Sequence variants of a minibinder against 2-oxoacid oxidoreductase

The target is 2-oxoacid oxidoreductase (ferredoxin).

Target sequence: MKLLLLGNEAIAYGALSSGVALATAYPGTPSTEILETLIEFKDRVVHWASNEKVAFELAYGAALAGARALTAMKHVGLNVAADPLHSAAYTGVEGGFIIVTADDPWMHSSQNEQDTRWYGLQAYVPVLEPSDPSEAYRYVKLGFDMSEKFKHPFMLRTVTRVSHVRAPVEVEPPAPRSGAVSREILRGLI

Starting binder sequence: MFDKENYRFLEPGSWKIDDNKYLYAFEGYDKKRKRRFIQVKIVDINNPKDIEAYKEFIKEVEKRKQ

Predicted complex (target, then binder):
């Protein structure tokens, strides 16, 4: 099925086609757009956390338990989630775990690119950088498969020209969620 | 469980993205830092800059192998 999607919508559809069970974020544009798209699908847990560290830890916990999980934040939010990022890379995960970072719309793209790459290198986490909404969709799917295969978190870096561009994307139907994360389990982790 | 065996380069073309783009992935062990790592590279075979970046990526991975 071909849909006309923004880059952030393409990320959400890629996660749906990959069987994402839990998606978390700290409120803010443009990472919020991913979760706003996902919340229309009632069979996924979508949760807005009090800060990037809490959002990260919830998704990390779900991935440790074998679920496919996604967390989204602005690139500066990596500073807030740095400790759990290093922990996730050190311990690994059982389900696929995708960390989406979005640049600030007002920041120079080369600077944002370097910051994310240095975090990935320092934490030993691979970084995927899609160039258009179609790549954003495919790279999320590929990232989930590789993350689960290698039992290791993967980062997906999006930039303004990708996240705010609308393009035709060939999407697959939503897959059954991979792993279970009940609201009761989430409350117990918090 | 991950063994301390040397990583190996995943086969080229394992993740074909489109007609001209491939994703290559590496799993290895950084002996100096005693840390497992996964790295990926996307190469457009028609772009010399991507080919050069891929060579630098391989060089970095080989450095971490020791």
């Amino acid at each position: 099925m071909k849909l006309l999607l923004l880059g952030n919508e393409a990320i959400a559809y890629g996660a749906l086609s990959s069987g994402v069970a839990l998606a978390t974020a700290y409120p803010g544009t443009p990472s919020t757009e991913i979760l706003e798209t996902l919340i229309e699908f009632k069979d996924r847990v979508v949760h807005w956390a009090s800060n990037e560290k809490v959002a990260f830890e919830l998704a990390y916990g779900a991935a440790l338990a074998g679920a496919r999980a996604l967390t989204a934040m602005k690139h500066v939010g990596l500073n807030v989630a740095a400790d759990p990022l290093h922990s996730a890379a050190y311990t690994g995960v059982e389900g696929g775990f995708i960390i989406v970072t979005a640049d600030d719309p007002w920041m120079h793209s080369s600077q944002n690119e370097q910051d994310t790459r240095w975090y990935g290198l320092q934490a030993y986490v691979p970084v995927l950088e899609p160039s258009d909404p179609s790549e954003a969709y495919r790279y999320v799917k590929l990232g989930f498969d590789m993350s689960e295969k290698f039992k290791h978190p993967f980062m997906l870096r999006t930039v303004t020209r990708v996240s705010h561009v609308r393009a035709p994307v060939e999407v697959e139907p939503p897959a059954p969620r991979s792993g279970a994360v009940s609201r009761e389990i989430l409350r117990g982790l918090i | 469980m991950f063994d301390k065996e040397n990583y190996r380069f995943l086969e080229p073309g394992s993740w074909k993205i489109d007609d001209n783009k491939y994703l290559y992935a590496f799993e290895g062990y950084d002996k100096k830092r005693k840390r497992r790592f996964i790295q990926v590279k996307i190469v457009d075979i028609n772009n010399p800059k991507d080919i050069e970046a891929y060579k630098e990526f391989i060089k970095e991975v080989e450095k971490r192998k020791q």

However plausible they seem, all structures and binding effects here are computed predictions, not measurements.

The first candidate carries L23A and E27K, both on the binder's second strand. In the starting design, L23 rests against target L142 and M146, while E27 has no stable partner. The predicted effect of the pair is strongly favorable for binding, and this candidate becomes the parent sequence, on which further mutations are made. A23 keeps only the L142 contact, while K27 lies against target F150 and hydrogen bonds to its backbone, a bond that binder R36 gives up. Binder E11 replaces L10 against F150, and binder V40 shifts from target P126 to M146. Lysine can donate a hydrogen bond where glutamate cannot, and alanine may let the sheet settle differently, but their contributions cannot be separated here.

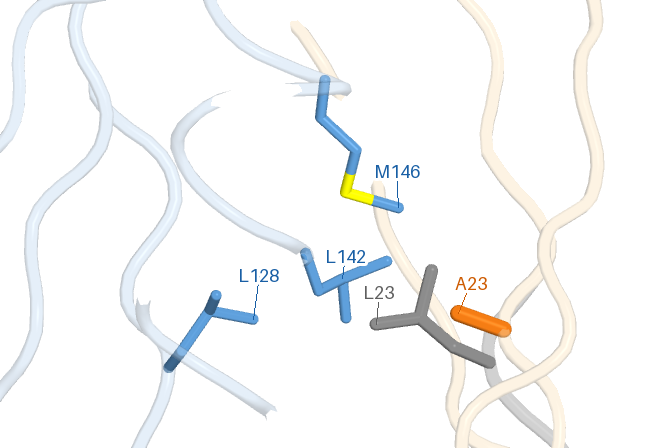
L23A near target L128, L142 and M146, with the old side chain in gray, the new one in orange and target residues in blue. Throughout, dashed lines are the polar contacts of just the one model drawn; only those that persist from model to model count as bonds in the text.

A25I enlarges a second-strand alanine that touches target F150. In silico, affinity declines sharply relative to the parent sequence, so A25 stays. No reliable bound arrangement emerges, leaving no new contacts to inspect. One possibility is that a branched side chain cannot fit where a methyl group does.

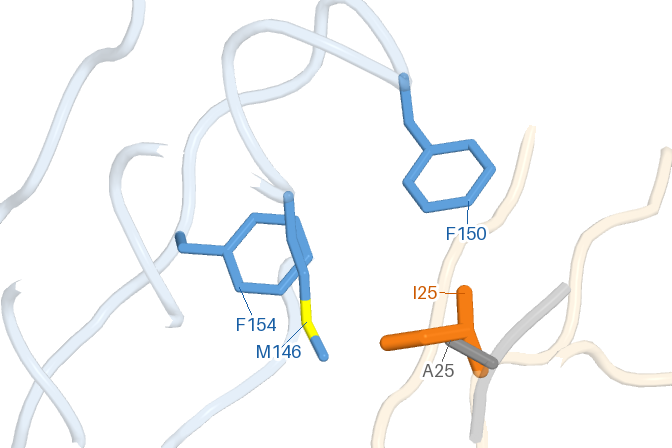
A25I beside target M146, F150 and F154.

Y7W and K27W come together. Y7, on the first strand, has no lasting contact with the target, whereas K27 both packs against and bonds to target F150. The modelled interface is likely much worse than that of the parent sequence, and both mutations are dropped. Neither tryptophan finds a steady partner. Losing the lysine's interactions is a reasonable explanation, although Y7W may contribute.

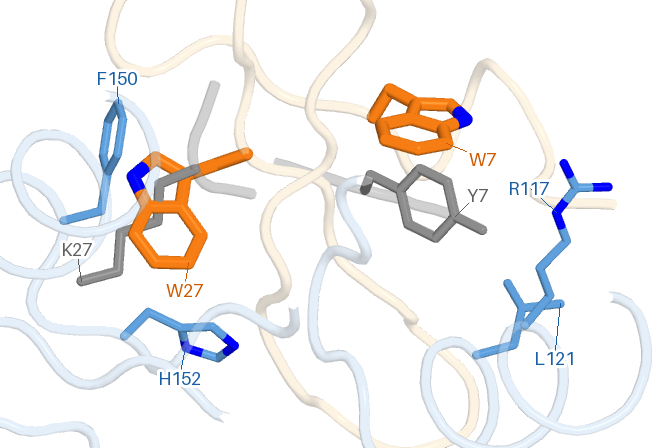
K27W and Y7W with target R117, L121, F150 and H152.

W15V replaces a first-strand tryptophan that spreads across target L142, M146, K149 and F150. Predicted binding trails that of the parent sequence by a wide margin, and valine is not kept. V15 reaches only L142. Target F150 also loses its contact with binder E11 and its hydrogen bond from binder K27. Valine seems too small to cover this broad, largely nonpolar patch.

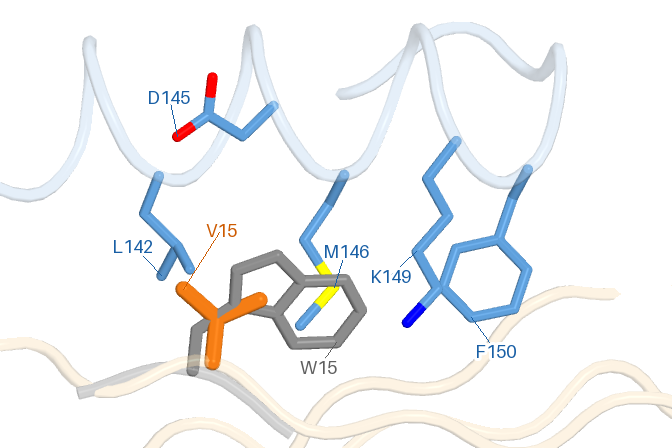
W15V facing target L142, D145, M146, K149 and F150.

W15F exchanges the same tryptophan, with the same partners, for a single aromatic ring. The computed effect is favorable for binding, and F15 enters the parent sequence. Phenylalanine retains the contacts with target L142, M146, K149 and F150 and adds D145, while binder E11 gains a salt bridge to K149. The smaller ring probably fits more comfortably while still spanning the patch.

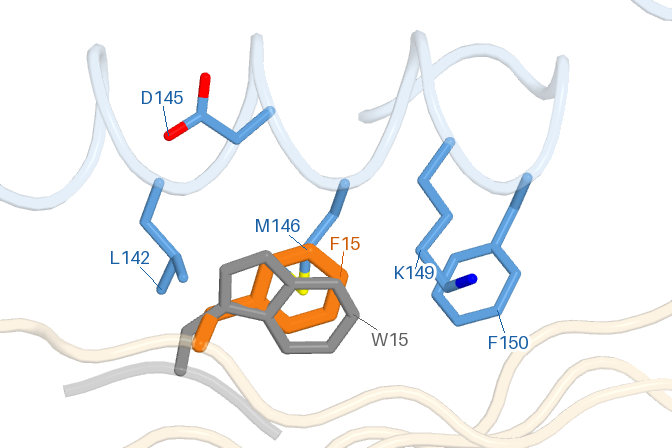
W15F facing target L142, D145, M146, K149 and F150.

D18Y alters a first-strand aspartate that lies against target R138 and forms a salt bridge with it. In silico, affinity falls far below that of the parent sequence, which keeps D18. The tyrosine still touches R138 and hydrogen bonds to target E135, but the charge pair is gone, as is the bridge from binder E11 to target K149. A neutral hydrogen bond apparently does not replace a negative charge beside the arginine.

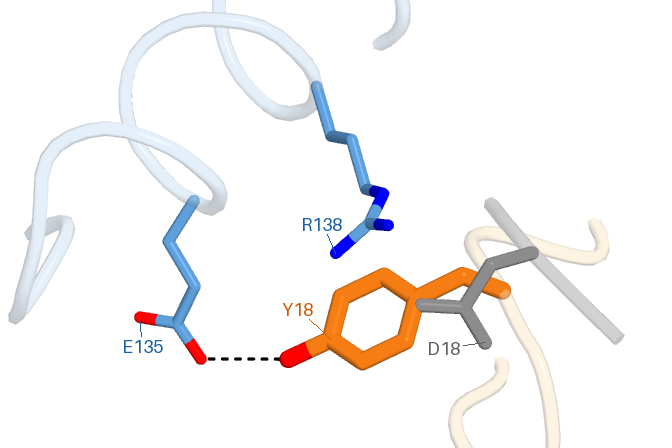
D18Y with target E135 and R138.

K27V puts a short, branched side chain in place of the lysine that contacts target F150 and bonds to its backbone. The predicted interface is likely far poorer than that of the parent sequence, so the mutation is set aside. V27 still touches F150 but has no side-chain donor, and binder E11 loses hold of target K149 and F150. This suggests that nonpolar contact alone is insufficient at position 27.

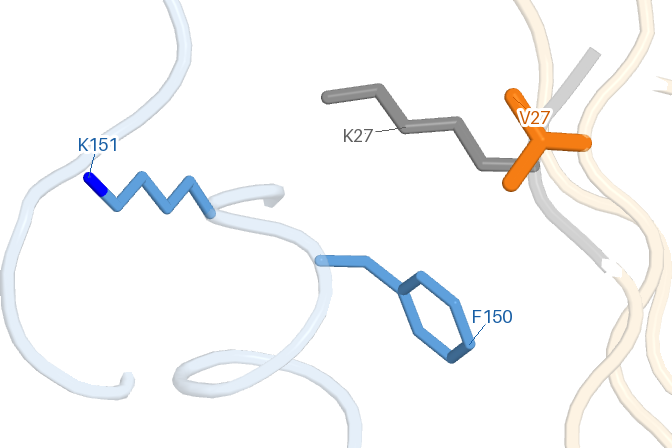
K27V next to target F150 and K151.

G13S and F15D both fall on the first strand. G13 only grazes target K149 and F150, while F15 covers those residues along with L142, D145 and M146. Modelled binding lags far behind that of the parent sequence, and neither mutation is retained. S13 remains marginal. D15 keeps L142 and M146 and forms a salt bridge with K149, but no longer reaches D145 or F150. Binder E11 loses its contacts, and binder A25 replaces V40 against M146. The likely cost is trading a ring for a charge on a nonpolar surface, though the serine's share is unknown.

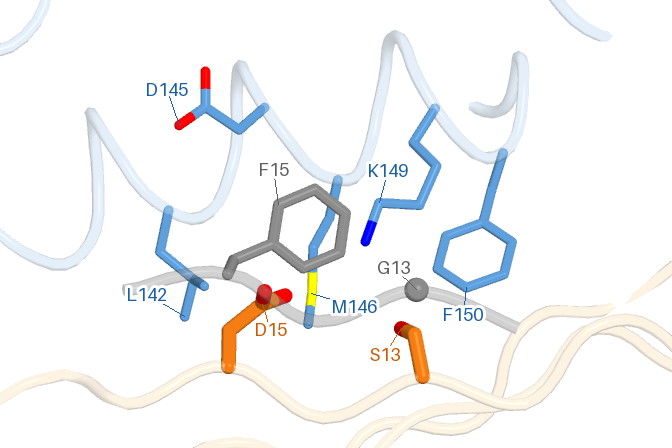
F15D and G13S with target L142, D145, M146, K149 and F150.

V40M lengthens a third-strand residue that sits against target M146. The predicted effect is neutral for binding, and the parent sequence keeps valine. Methionine holds M146 and also reaches target L128, while the bridge from binder E11 to target K149 disappears. The gain and loss may cancel, or both may matter little.

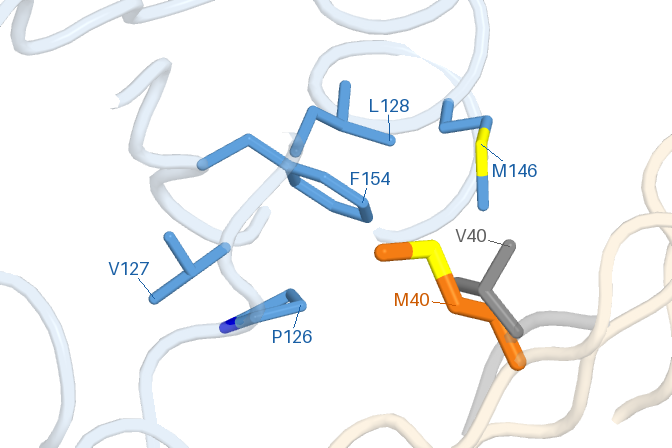
V40M among target P126, V127, L128, M146 and F154.

I38V trims a third-strand isoleucine nestled among target P126, F150, H152 and F154. In silico, affinity is on par with the parent sequence, which stays unchanged. Valine touches all the same residues, so isoleucine's extra carbon appears dispensable.

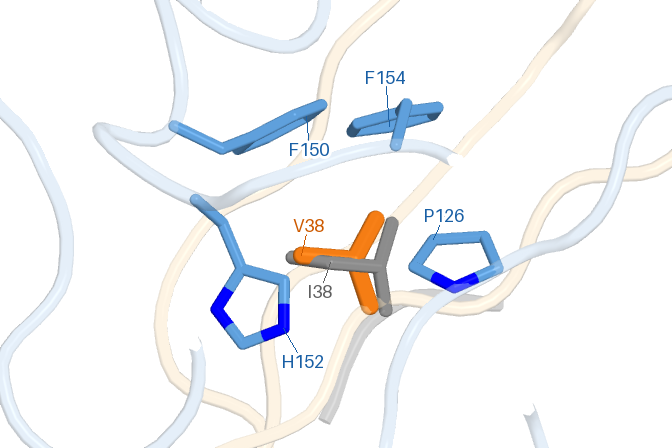
I38V among target P126, F150, H152 and F154.

K27I substitutes isoleucine for the lysine that lies on target F150 and bonds to its backbone. The computed interface is likely much weaker than that of the parent sequence, and K27 remains. Isoleucine preserves the packing without the hydrogen bond, and binder E11 loses target K149 and F150. Binder R36 now bonds to the F150 backbone and engages target H152, evidently without making up the difference. As with valine, the result points to a need for lysine's reach and charged tip.

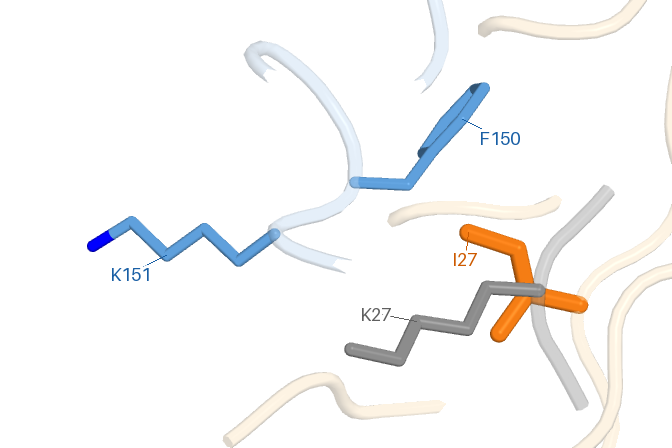
K27I next to target F150 and K151.

G13Y adds a large ring where the binder only brushes target K149 and F150. Predicted binding trails that of the parent sequence, so glycine is kept. Y13 does pack against both residues, but binder E11 loses its interactions with them, and binder F15 loses target D145. The tyrosine seems to compete with its neighbors for surface they already use.

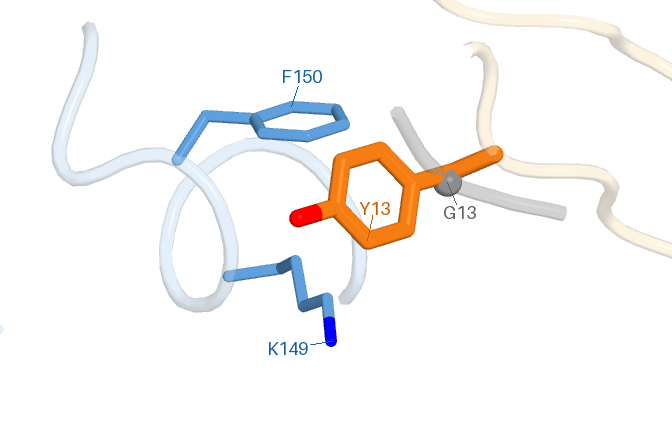
G13Y beside target K149 and F150.

The next candidate combines F2L with I38V. F2, in a loop near the binder's N terminus, touches target Y124, and I38 sits among target P126, F150, H152 and F154. The expected effect is neutral for binding, and neither mutation is adopted. L2 has no stable contact, while V38 keeps all of isoleucine's partners. Since I38V alone is also neutral, the contact made by F2 probably adds little.

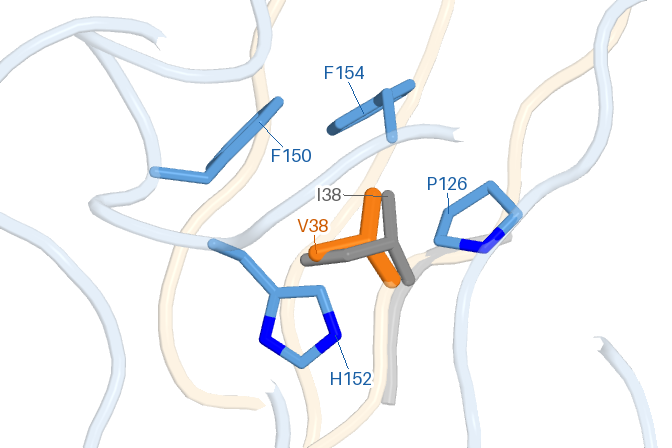
I38V with target P126, F150, H152 and F154 around it.

F2I and I38M change the same two residues, one touching target Y124 and the other the cluster of P126, F150, H152 and F154. In silico, affinity drops steeply relative to the parent sequence, and the pair is discarded. The binder cannot be placed on the target with confidence, so contacts offer no explanation. Because position 2 tolerates leucine, suspicion falls on the long, unbranched methionine, but neither mutation is tested alone.

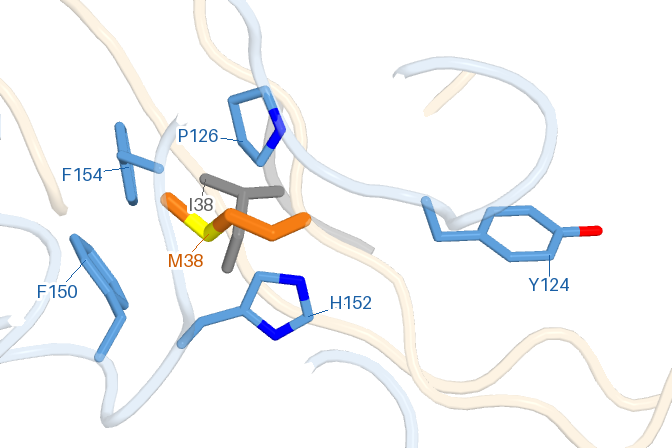
I38M with target Y124, P126, F150, H152 and F154.

R64L lies in the binder's helix, where the arginine makes no persistent contact with the target. The modelled interface is likely far better than that of the parent sequence, and L64 is carried forward. Leucine has no steady target contact either, so the contacts do not explain the gain. An effect on the binder's own fold is conceivable, but this is conjecture.

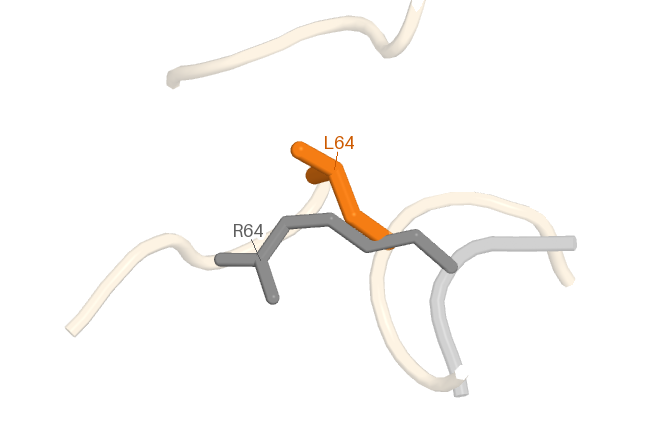
R64L, with the old binder laid onto the new pose and no target residue close enough to draw.

D18V and F37L change the aspartate paired with target R138 and a third-strand phenylalanine resting on target Y124. Computed binding falls far short of that of the parent sequence, so both original residues stay. V18 still touches R138 and L37 still touches Y124, but the salt bridge is lost. That agrees with D18Y in suggesting that the charge matters, although removing the ring at position 37 could also cost something.

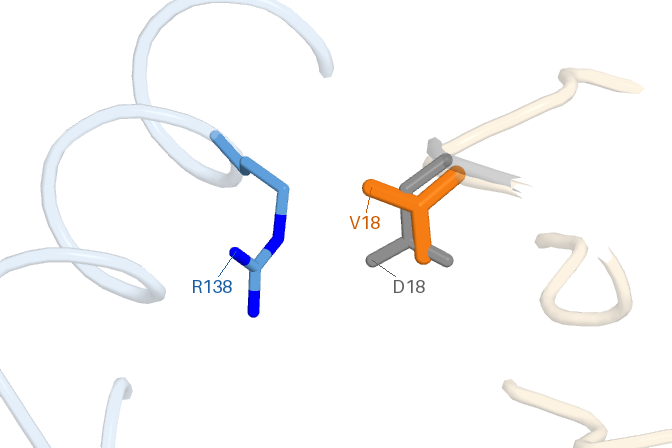
D18V beside target R138.

F15I places an aliphatic side chain where the ring covers target L142, D145, M146, K149 and F150. The predicted effect is strongly unfavorable for binding, and F15 is retained. Isoleucine keeps L142, D145 and M146 but misses K149 and F150, and binder D18 packs no longer against target R138. New contacts from binder A25 to target M146 and from binder R33 to target Y124 do not compensate. Hydrophobicity alone seems insufficient here without the span of an aromatic ring.

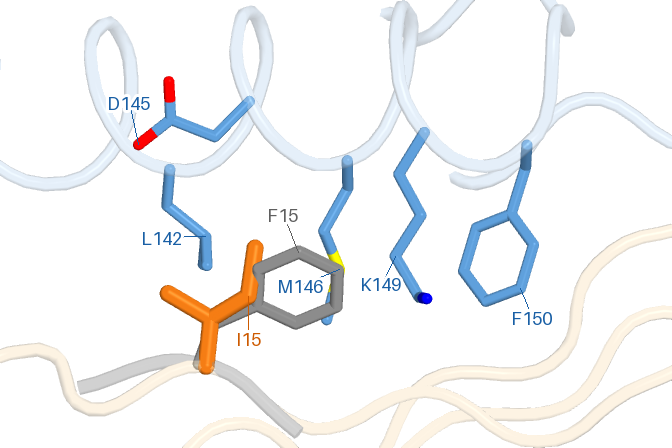
F15I facing target L142, D145, M146, K149 and F150.

R36S shortens a third-strand arginine that hydrogen bonds to the backbone of target Y90. In silico, affinity is about level with the parent sequence, which keeps R36. Serine loses that bond and only skims target Y124 and H152. The arginine changes partners between candidates, which fits a mobile side chain whose bonds contribute little.

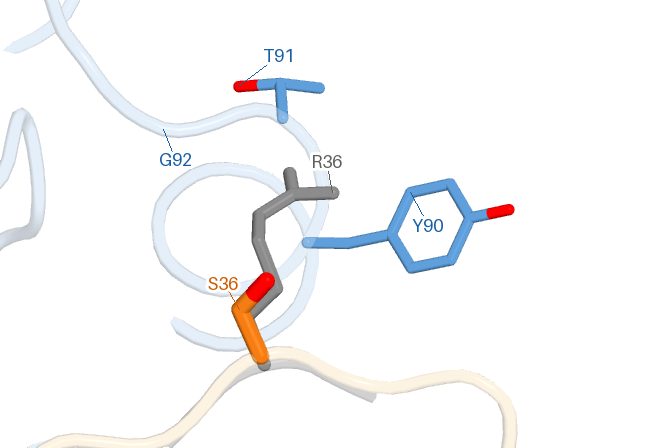
R36S near target Y90, T91 and G92.

The best design overall carries W15F, L23A, E27K and R64L. Its predicted binding is far better than that of the starting design, and its interface is modelled with confidence.

Final binder sequence: MFDKENYRFLEPGSFKIDDNKYAYAFKGYDKKRKRRFIQVKIVDINNPKDIEAYKEFIKEVEKLKQ

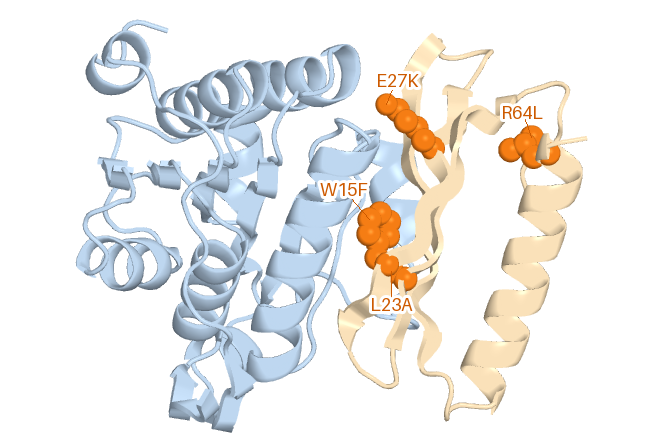
The whole final complex, with the target in pale blue, the binder in pale orange and the side chains that differ from the start as orange spheres.

Against this target, the predictions favor a sheet that covers the nonpolar surface around target L142, M146 and F150, with polar interactions alongside. Binder position 15 does best with an aromatic ring, phenylalanine ahead of tryptophan. Position 27 favors lysine, which both packs against target F150 and bonds to its backbone, and position 18 favors aspartate opposite target R138. Position 38 accepts either isoleucine or valine against target P126, F150, H152 and F154, and position 40 accepts valine or methionine. Small residues suit positions 13 and 25, and alanine at 23 belongs to the best design, though it is never tested alone. Leucine at 64 is favored for reasons the contacts do not reveal, while F2 and R36 appear less important.

The predictions argue against replacing the ring at binder position 15 with an aliphatic or acidic side chain, exchanging the charges at 18 and 27 for uncharged, hydrophobic residues, and adding bulk at 13 or 25. Methionine at 38 is also suspect. In these models, a new contact seldom helps when it comes at the expense of an existing one.